Scientist: The target is a DUF3343 domain-containing protein from Helicobacter, possibly just one domain of it. The site is a mostly helical surface, and we begin with a 94-residue minibinder.

Target sequence: MIKGYVLVFTTSSAFESEAILKDLGITIKLVPTPREFSSDCGISVYFEASKEEFDIIPNALNSAKIEYEIKKI

Starting binder: GELERLLAALRAIVERFRRRHPEDEEYNAKFAILYEELRSAVRSGASLEKIARIARVVVRLAESYERENGSNPDIERVKNAFRRYAEKAARLAQ

In silico complex, binder last:
Amino acid sequence: MIKGYVLVFTTSSAFESEAILKDLGITIKLVPTPREFSSDCGISVYFEASKEEFDIIPNALNSAKIEYEIKKI
Amino acid sequence: GELERLLAALRAIVERFRRRHPEDEEYNAKFAILYEELRSAVRSGASLEKIARIARVVVRLAESYERENGSNPDIERVKNAFRRYAEKAARLAQ
């Protein structure tokens, strides 16, 4: 199980990323961005994903043309 | 401009949804936040592409609402109004 955050730069991107990952069936939650991460947006998408699910995340977000960073924990 | 003048109509549609569907707290909060992001972008002179993109995120959330709760005239009004707004912004960008 891979855990991490999708960090974004706008609230609209956070809401869009949440919707996309939820539709893919990935376990996610909107959370305040952890203080140790640099981000212009105060909201991030926390995820818990299998290895296969994790590999899908960049493809889905890139297809939606969302600017993001992924931080694994 | 016309995109600025249309903001009041979008606000009214979001507020009507909130009044008629007060139990949908998360969606109501997201619609309100996205409306304010859209309004700020328009009033600060953000690119037409960015304006269209914010409006399309509202459409995506309305579609998510429909998948979770079924459709109704109020959510259709939100979806259609923001879709038309996004289309107008995209046309002006060309």
């Amino acid at each position: 199980m891979i855990k991490g955050y999708v960090l974004v730069f706008t609230t609209s991107s956070a809401f869009e990323s949440e919707a996309i990952l939820k539709d893919l069936g990935i376990t996610i939650k909107l959370v305040p961005t952890p203080r140790e991460f640099s981000s212009d947006c105060g909201i991030s998408v926390y995820f818990e994903a299998s290895k296969e699910e994790f590999d899908i995340i960049p493809n889905a977000l890139n297809s939606a043309k969302i600017e993001y960073e992924i931080k694994k924990i | 401009g016309e995109l600025e003048r249309l903001l009041a109509a979008l606000r009214a549609i979001v507020e009507r949804f909130r009044r008629r569907h007060p139990e949908d707290e998360e969606y109501n909060a997201k619609f309100a936040i996205l409306y304010e992001e859209l309004r700020s972008a328009v009033r600060s002179g953000a690119s037409l592409e960015k304006i269209a993109r914010i409006a399309r995120v509202v459409v995506r959330l309305a579609e998510s609402y429909e998948r979770e709760n079924g459709s109704n005239p109020d959510i259709e009004r939100v979806k259609n109004a923001f879709r038309r707004y996004a289309e107008k912004a995209a046309r002006l960008a060309q």

How do they meet?

Colleague: All structures and binding effects here are computed predictions, not measurements. On binder helix 2, K30, I33 and L34 lie against target F15, K30 pairs with target E18, and E37 hydrogen-bonds to target S12. On helix 3, V57 and L61 add packing, R53 and R60 form salt bridges with target E16, and R67 and E68 pair with target D23 and K22, respectively.

Scientist: With that design as the baseline, what do K30R, L34M and R60E do?

Colleague: Predicted binding is reduced, and the binder docks differently. Positions 30 and 34 leave target F15, while binder E60 pairs with target K29. A negative charge at 60 would repel target E16, which may encourage the move.

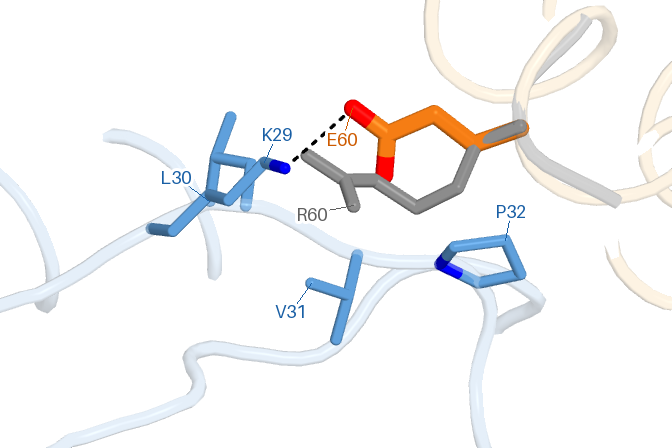
R60E near target K29 and P32, with the old binder laid onto the new pose; old side chains are gray, new ones orange and target residues blue. The close-ups each come from a single predicted structure, whose polar contacts are dashed; the text counts only contacts that most of the models share.

Scientist: What about K30M, L61I and R67K?

Colleague: Predicted affinity is lower, again in a different pose. Binder M30 and I61 settle against target L30 instead of F15, and the salt bridges to target E18 and D23 disappear. Losing the charge at 30 may remove an anchor.

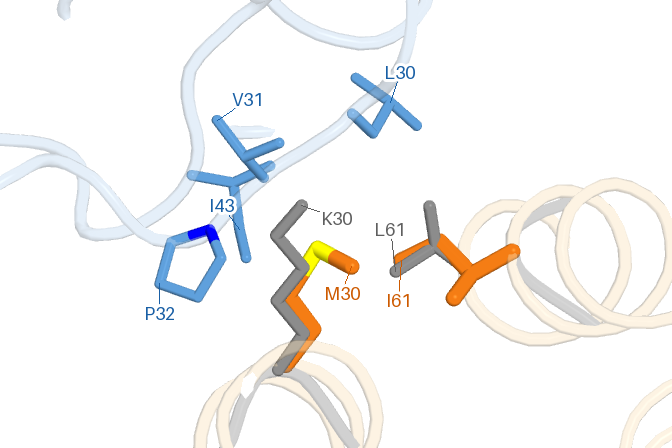
K30M and L61I near target L30, V31, P32 and I43, with the old binder laid onto the new pose.

Scientist: And R16E with R60K?

Colleague: This variant is expected to be a stronger binder and becomes the baseline. Binder position 16 makes no steady contact either way. K60 keeps the salt bridge to target E16 and the packing on E16 and A19, but loses target I20. Lysine preserves the charge, though these contacts don't explain the gain.

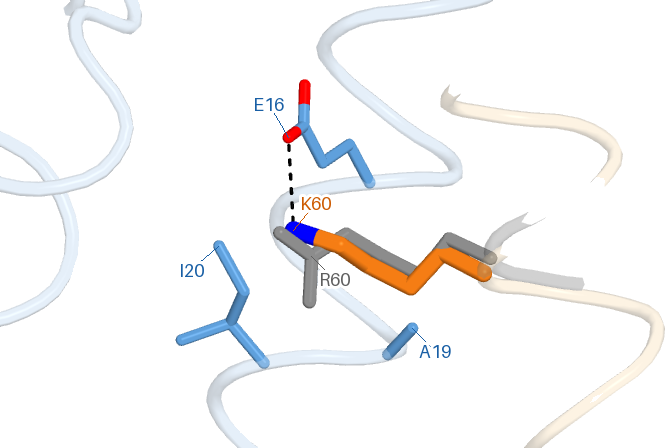
R60K beside target E16, A19 and I20.

Scientist: Suppose we make K30G and K60L.

Colleague: Predicted binding is greatly reduced, with no reliable docking. Neither replacement can form the lysines' salt bridges to target E18 and E16. Glycine also gives up the packing on target F15 and tends to destabilize helices.

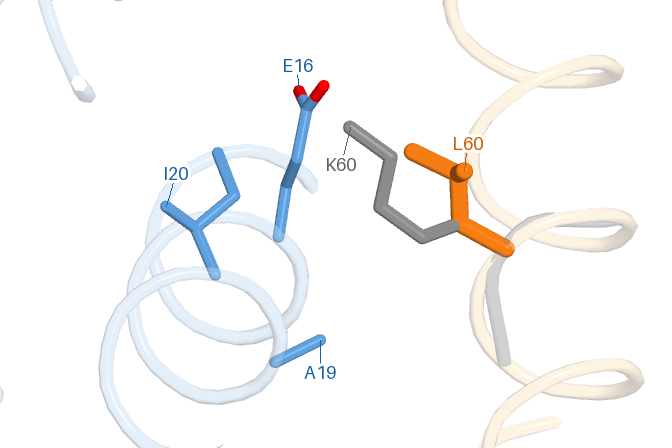
K60L near target E16, A19 and I20, overlaid on the baseline pose.

Scientist: How does V57K with E68Q fare?

Colleague: Predicted affinity is much lower, and the binder's placement is uncertain. V57 sits against target E16, where a long lysine may not fit despite its attractive charge. Glutamine at 68 cannot keep the salt bridge to target K22.

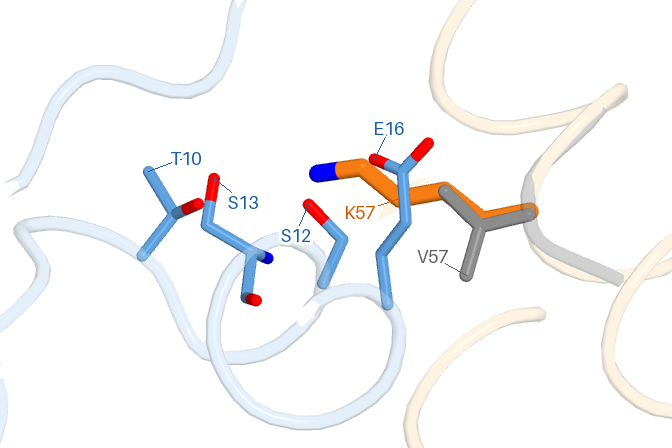
V57K near target S12 and E16, overlaid on the baseline pose.

Scientist: What happens with R67K and E68K?

Colleague: The variant is expected to be a weaker binder. K67 still pairs with target D23, but K68 loses contact with target K22. The charge reversal at 68 is the likelier cause, since it puts lysine opposite lysine.

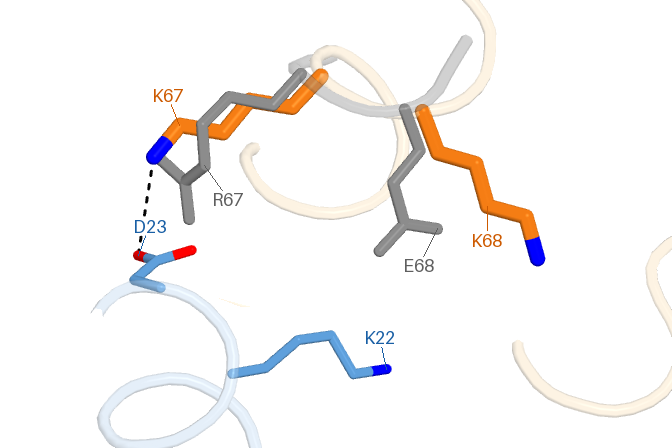
R67K and E68K with target K22 and D23.

Scientist: Take R53H, N69I and E76R.

Colleague: Predicted binding is reduced. R53 bridges to target E16 and hydrogen-bonds to the backbone of target A64 and K65. Histidine, shorter and mostly neutral, manages only a hydrogen bond to E16. That probably explains the drop, as positions 69 and 76 have no steady target contact before or after.

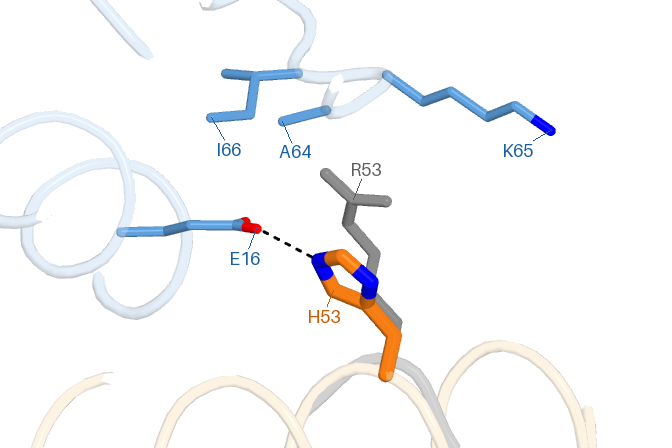
R53H with target E16, A64, K65 and I66.

Scientist: And K30I, K60E and E68R together?

Colleague: Predicted affinity falls sharply, and no dependable pose emerges. Isoleucine cannot pair with target E18, while the other mutations would set like charges against target E16 and K22. The loss probably reflects this combined mismatch.

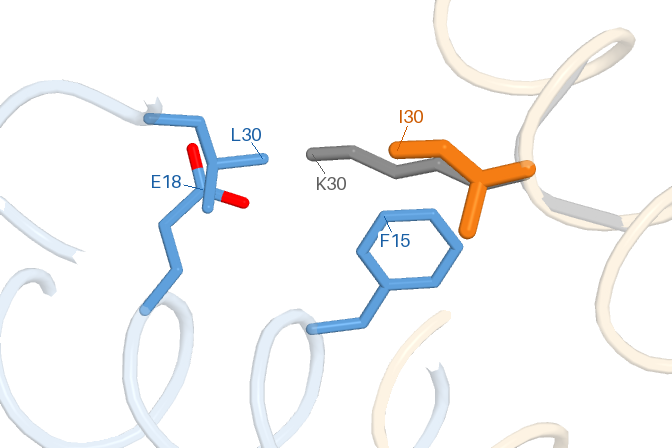
K30I near target F15, E18 and L30, overlaid on the baseline pose.

Scientist: What do aromatics do, with K60F and L61Y?

Colleague: This is expected to be a much weaker binder, with no clear docking position. Phenylalanine removes the charge facing target E16, and tyrosine may be too bulky where leucine meets target F15.

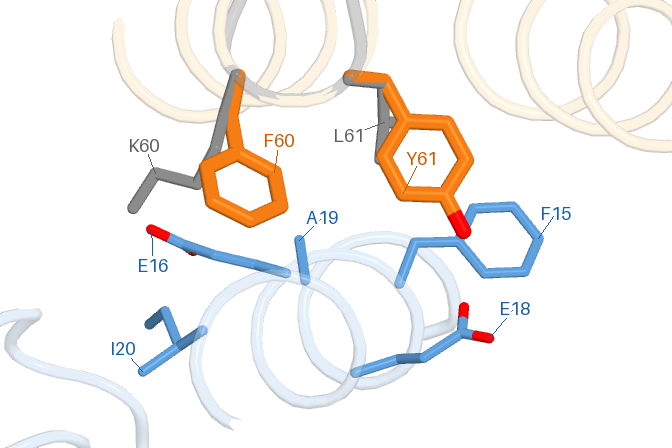
K60F and L61Y near target F15, E16 and A19, overlaid on the baseline pose.

Scientist: How about I33W, E37Q and L61A?

Colleague: Predicted binding is greatly reduced, and the complex is poorly defined. I33 and L61 both touch target F15, so tryptophan may crowd that ring while alanine leaves a gap. Glutamine may also weaken the hydrogen bonds E37 makes to target S12.

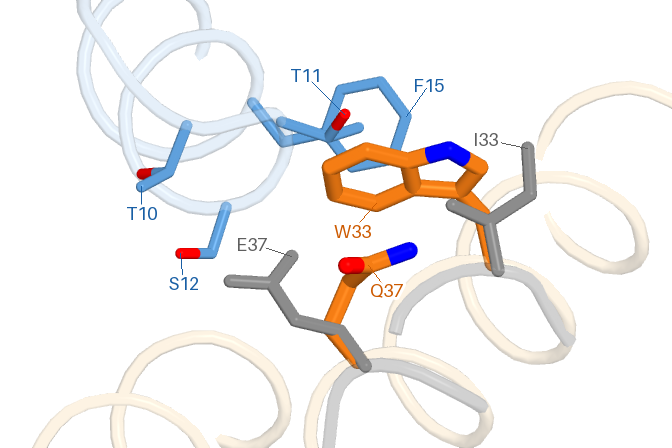
I33W and E37Q near target T11, S12 and F15, overlaid on the baseline pose.

Scientist: And L34W with E37Y?

Colleague: Predicted affinity is far lower, without a trustworthy pose. L34 and E37 both fit against target S12, and large rings may not find room there. Tyrosine is also unlikely to reproduce glutamate's hydrogen bonds to both the serine's side chain and its backbone.

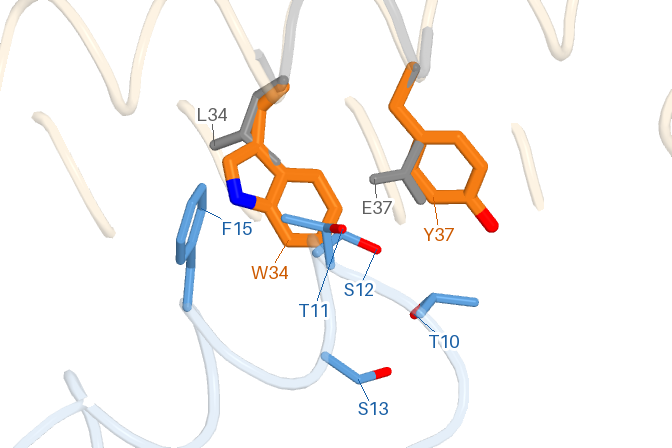
L34W and E37Y near target S12 and F15, overlaid on the baseline pose.

Scientist: What if we use amides, E37Q and K60N?

Colleague: The variant is expected to be a far weaker binder, and its docking is unresolved. Glutamine has glutamate's length but accepts hydrogen bonds less strongly, which may matter at target S12. Asparagine lacks lysine's reach and charge for target E16. Either or both could be responsible.

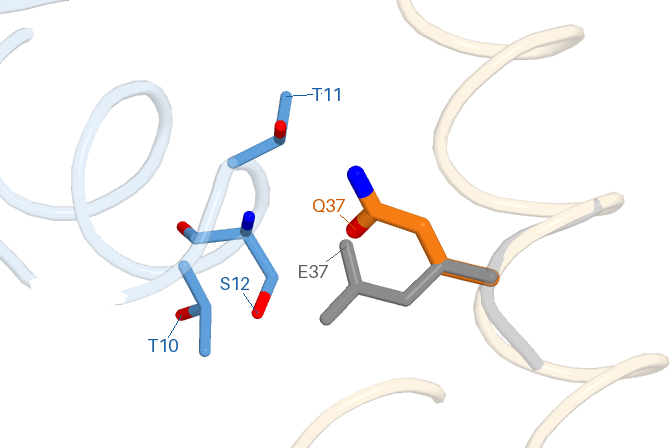
E37Q near target T10, T11 and S12, overlaid on the baseline pose.

Scientist: What comes of A29M and I33M?

Colleague: Predicted binding is improved, and both are carried forward. Isoleucine at 33 touches only target F15, whereas flexible methionine also reaches target T11 and I43. Position 29 makes no steady contact either way. The wider packing plausibly outweighs losses elsewhere: K60 stops packing against target E16 and A19, and R67 loses its bridge to target D23.

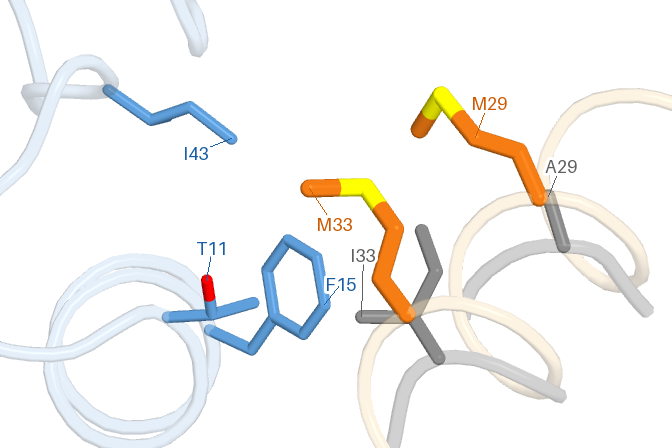
I33M and A29M with target T11, F15 and I43.

Scientist: From there, what about I54V, L61V and R67K?

Colleague: Predicted affinity is higher, making this the baseline. K67 restores the salt bridge to target D23, and K60 regains its packing, although binder K30 now lies near the like-charged target K22. Position 54 still just grazes target S12, and 61 goes from no steady contact to brushing target F15. The smaller valines may help the helix settle, but no mutation can take sole credit.

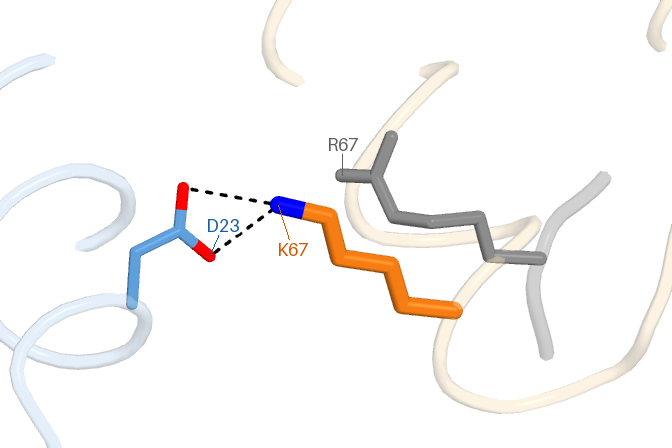
R67K with target D23.

Scientist: And K67D with E68Q?

Colleague: Predicted binding is reduced. Aspartate replaces the salt bridge to target D23 with a like-charge encounter, and glutamine loses contact with target K22. This pair of target residues seems to need complementary charges.

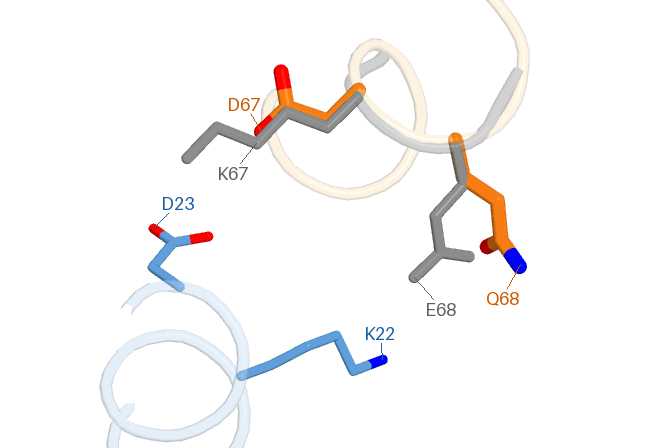
K67D and E68Q with target K22 and D23.

Scientist: How do M33W, R53N and V57S fare?

Colleague: The variant is expected to be a much weaker binder, with no convincing placement. Tryptophan may overfill methionine's space beside target T11 and F15. Asparagine is probably too short to link target E16 with the A64 and K65 backbone, and serine offers less packing surface than valine against target S12 and E16.

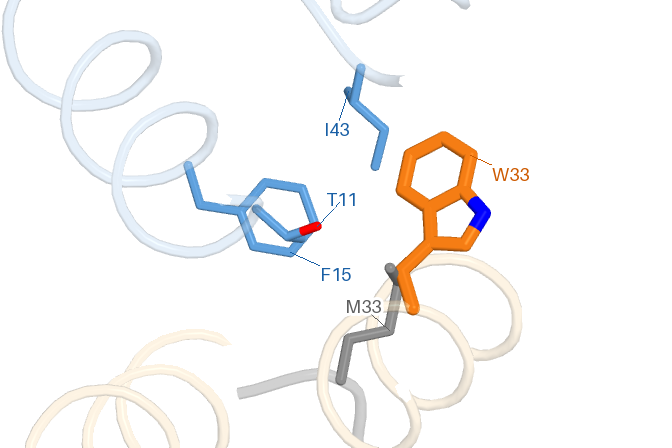
M33W near target T11, F15 and I43, overlaid on the baseline pose.

Scientist: Which design is best overall?

Colleague: The one carrying R16E, A29M, I33M, I54V, R60K, L61V and R67K, whose predicted affinity is much higher than the starting design's. Its interface is modelled with confidence, although like charges remain between binder E26 and target E18, and between binder K30 and target K22.

Final binder: GELERLLAALRAIVEEFRRRHPEDEEYNMKFAMLYEELRSAVRSGASLEKIARVARVVVKVAESYEKENGSNPDIERVKNAFRRYAEKAARLAQ

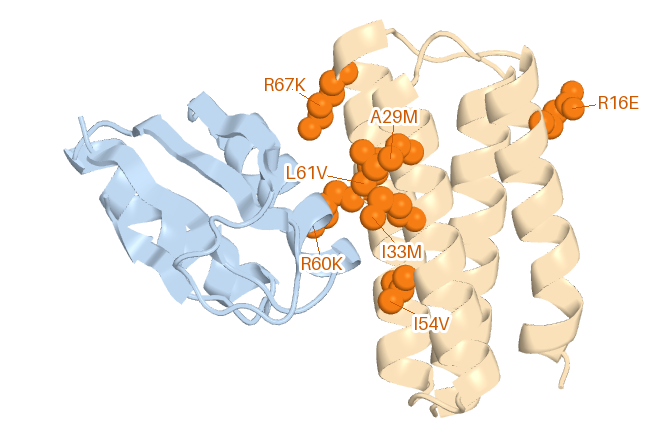
The final complex, with the target pale blue, the binder pale orange and side chains that differ from the start as orange spheres.

Scientist: So what does this target want from a binder?

Colleague: The predictions favor moderately sized nonpolar side chains around target T11, S12, F15 and E16: methionine at binder position 33, leucine at 34 and valine at 57. They also favor glutamate at 37 to hydrogen-bond with target S12.

Around that core, the favored charges complement the target: binder K30 for E18, R53 and K60 for E16, K67 for D23, and E68 for K22. Arginine at 53 also reaches the target backbone at A64 and K65.

Because the mutations come in groups, individual roles remain inferences. Still, the predictions argue against neutralizing or reversing those charges, shortening R53, or putting bulky aromatics beside target S12 and F15.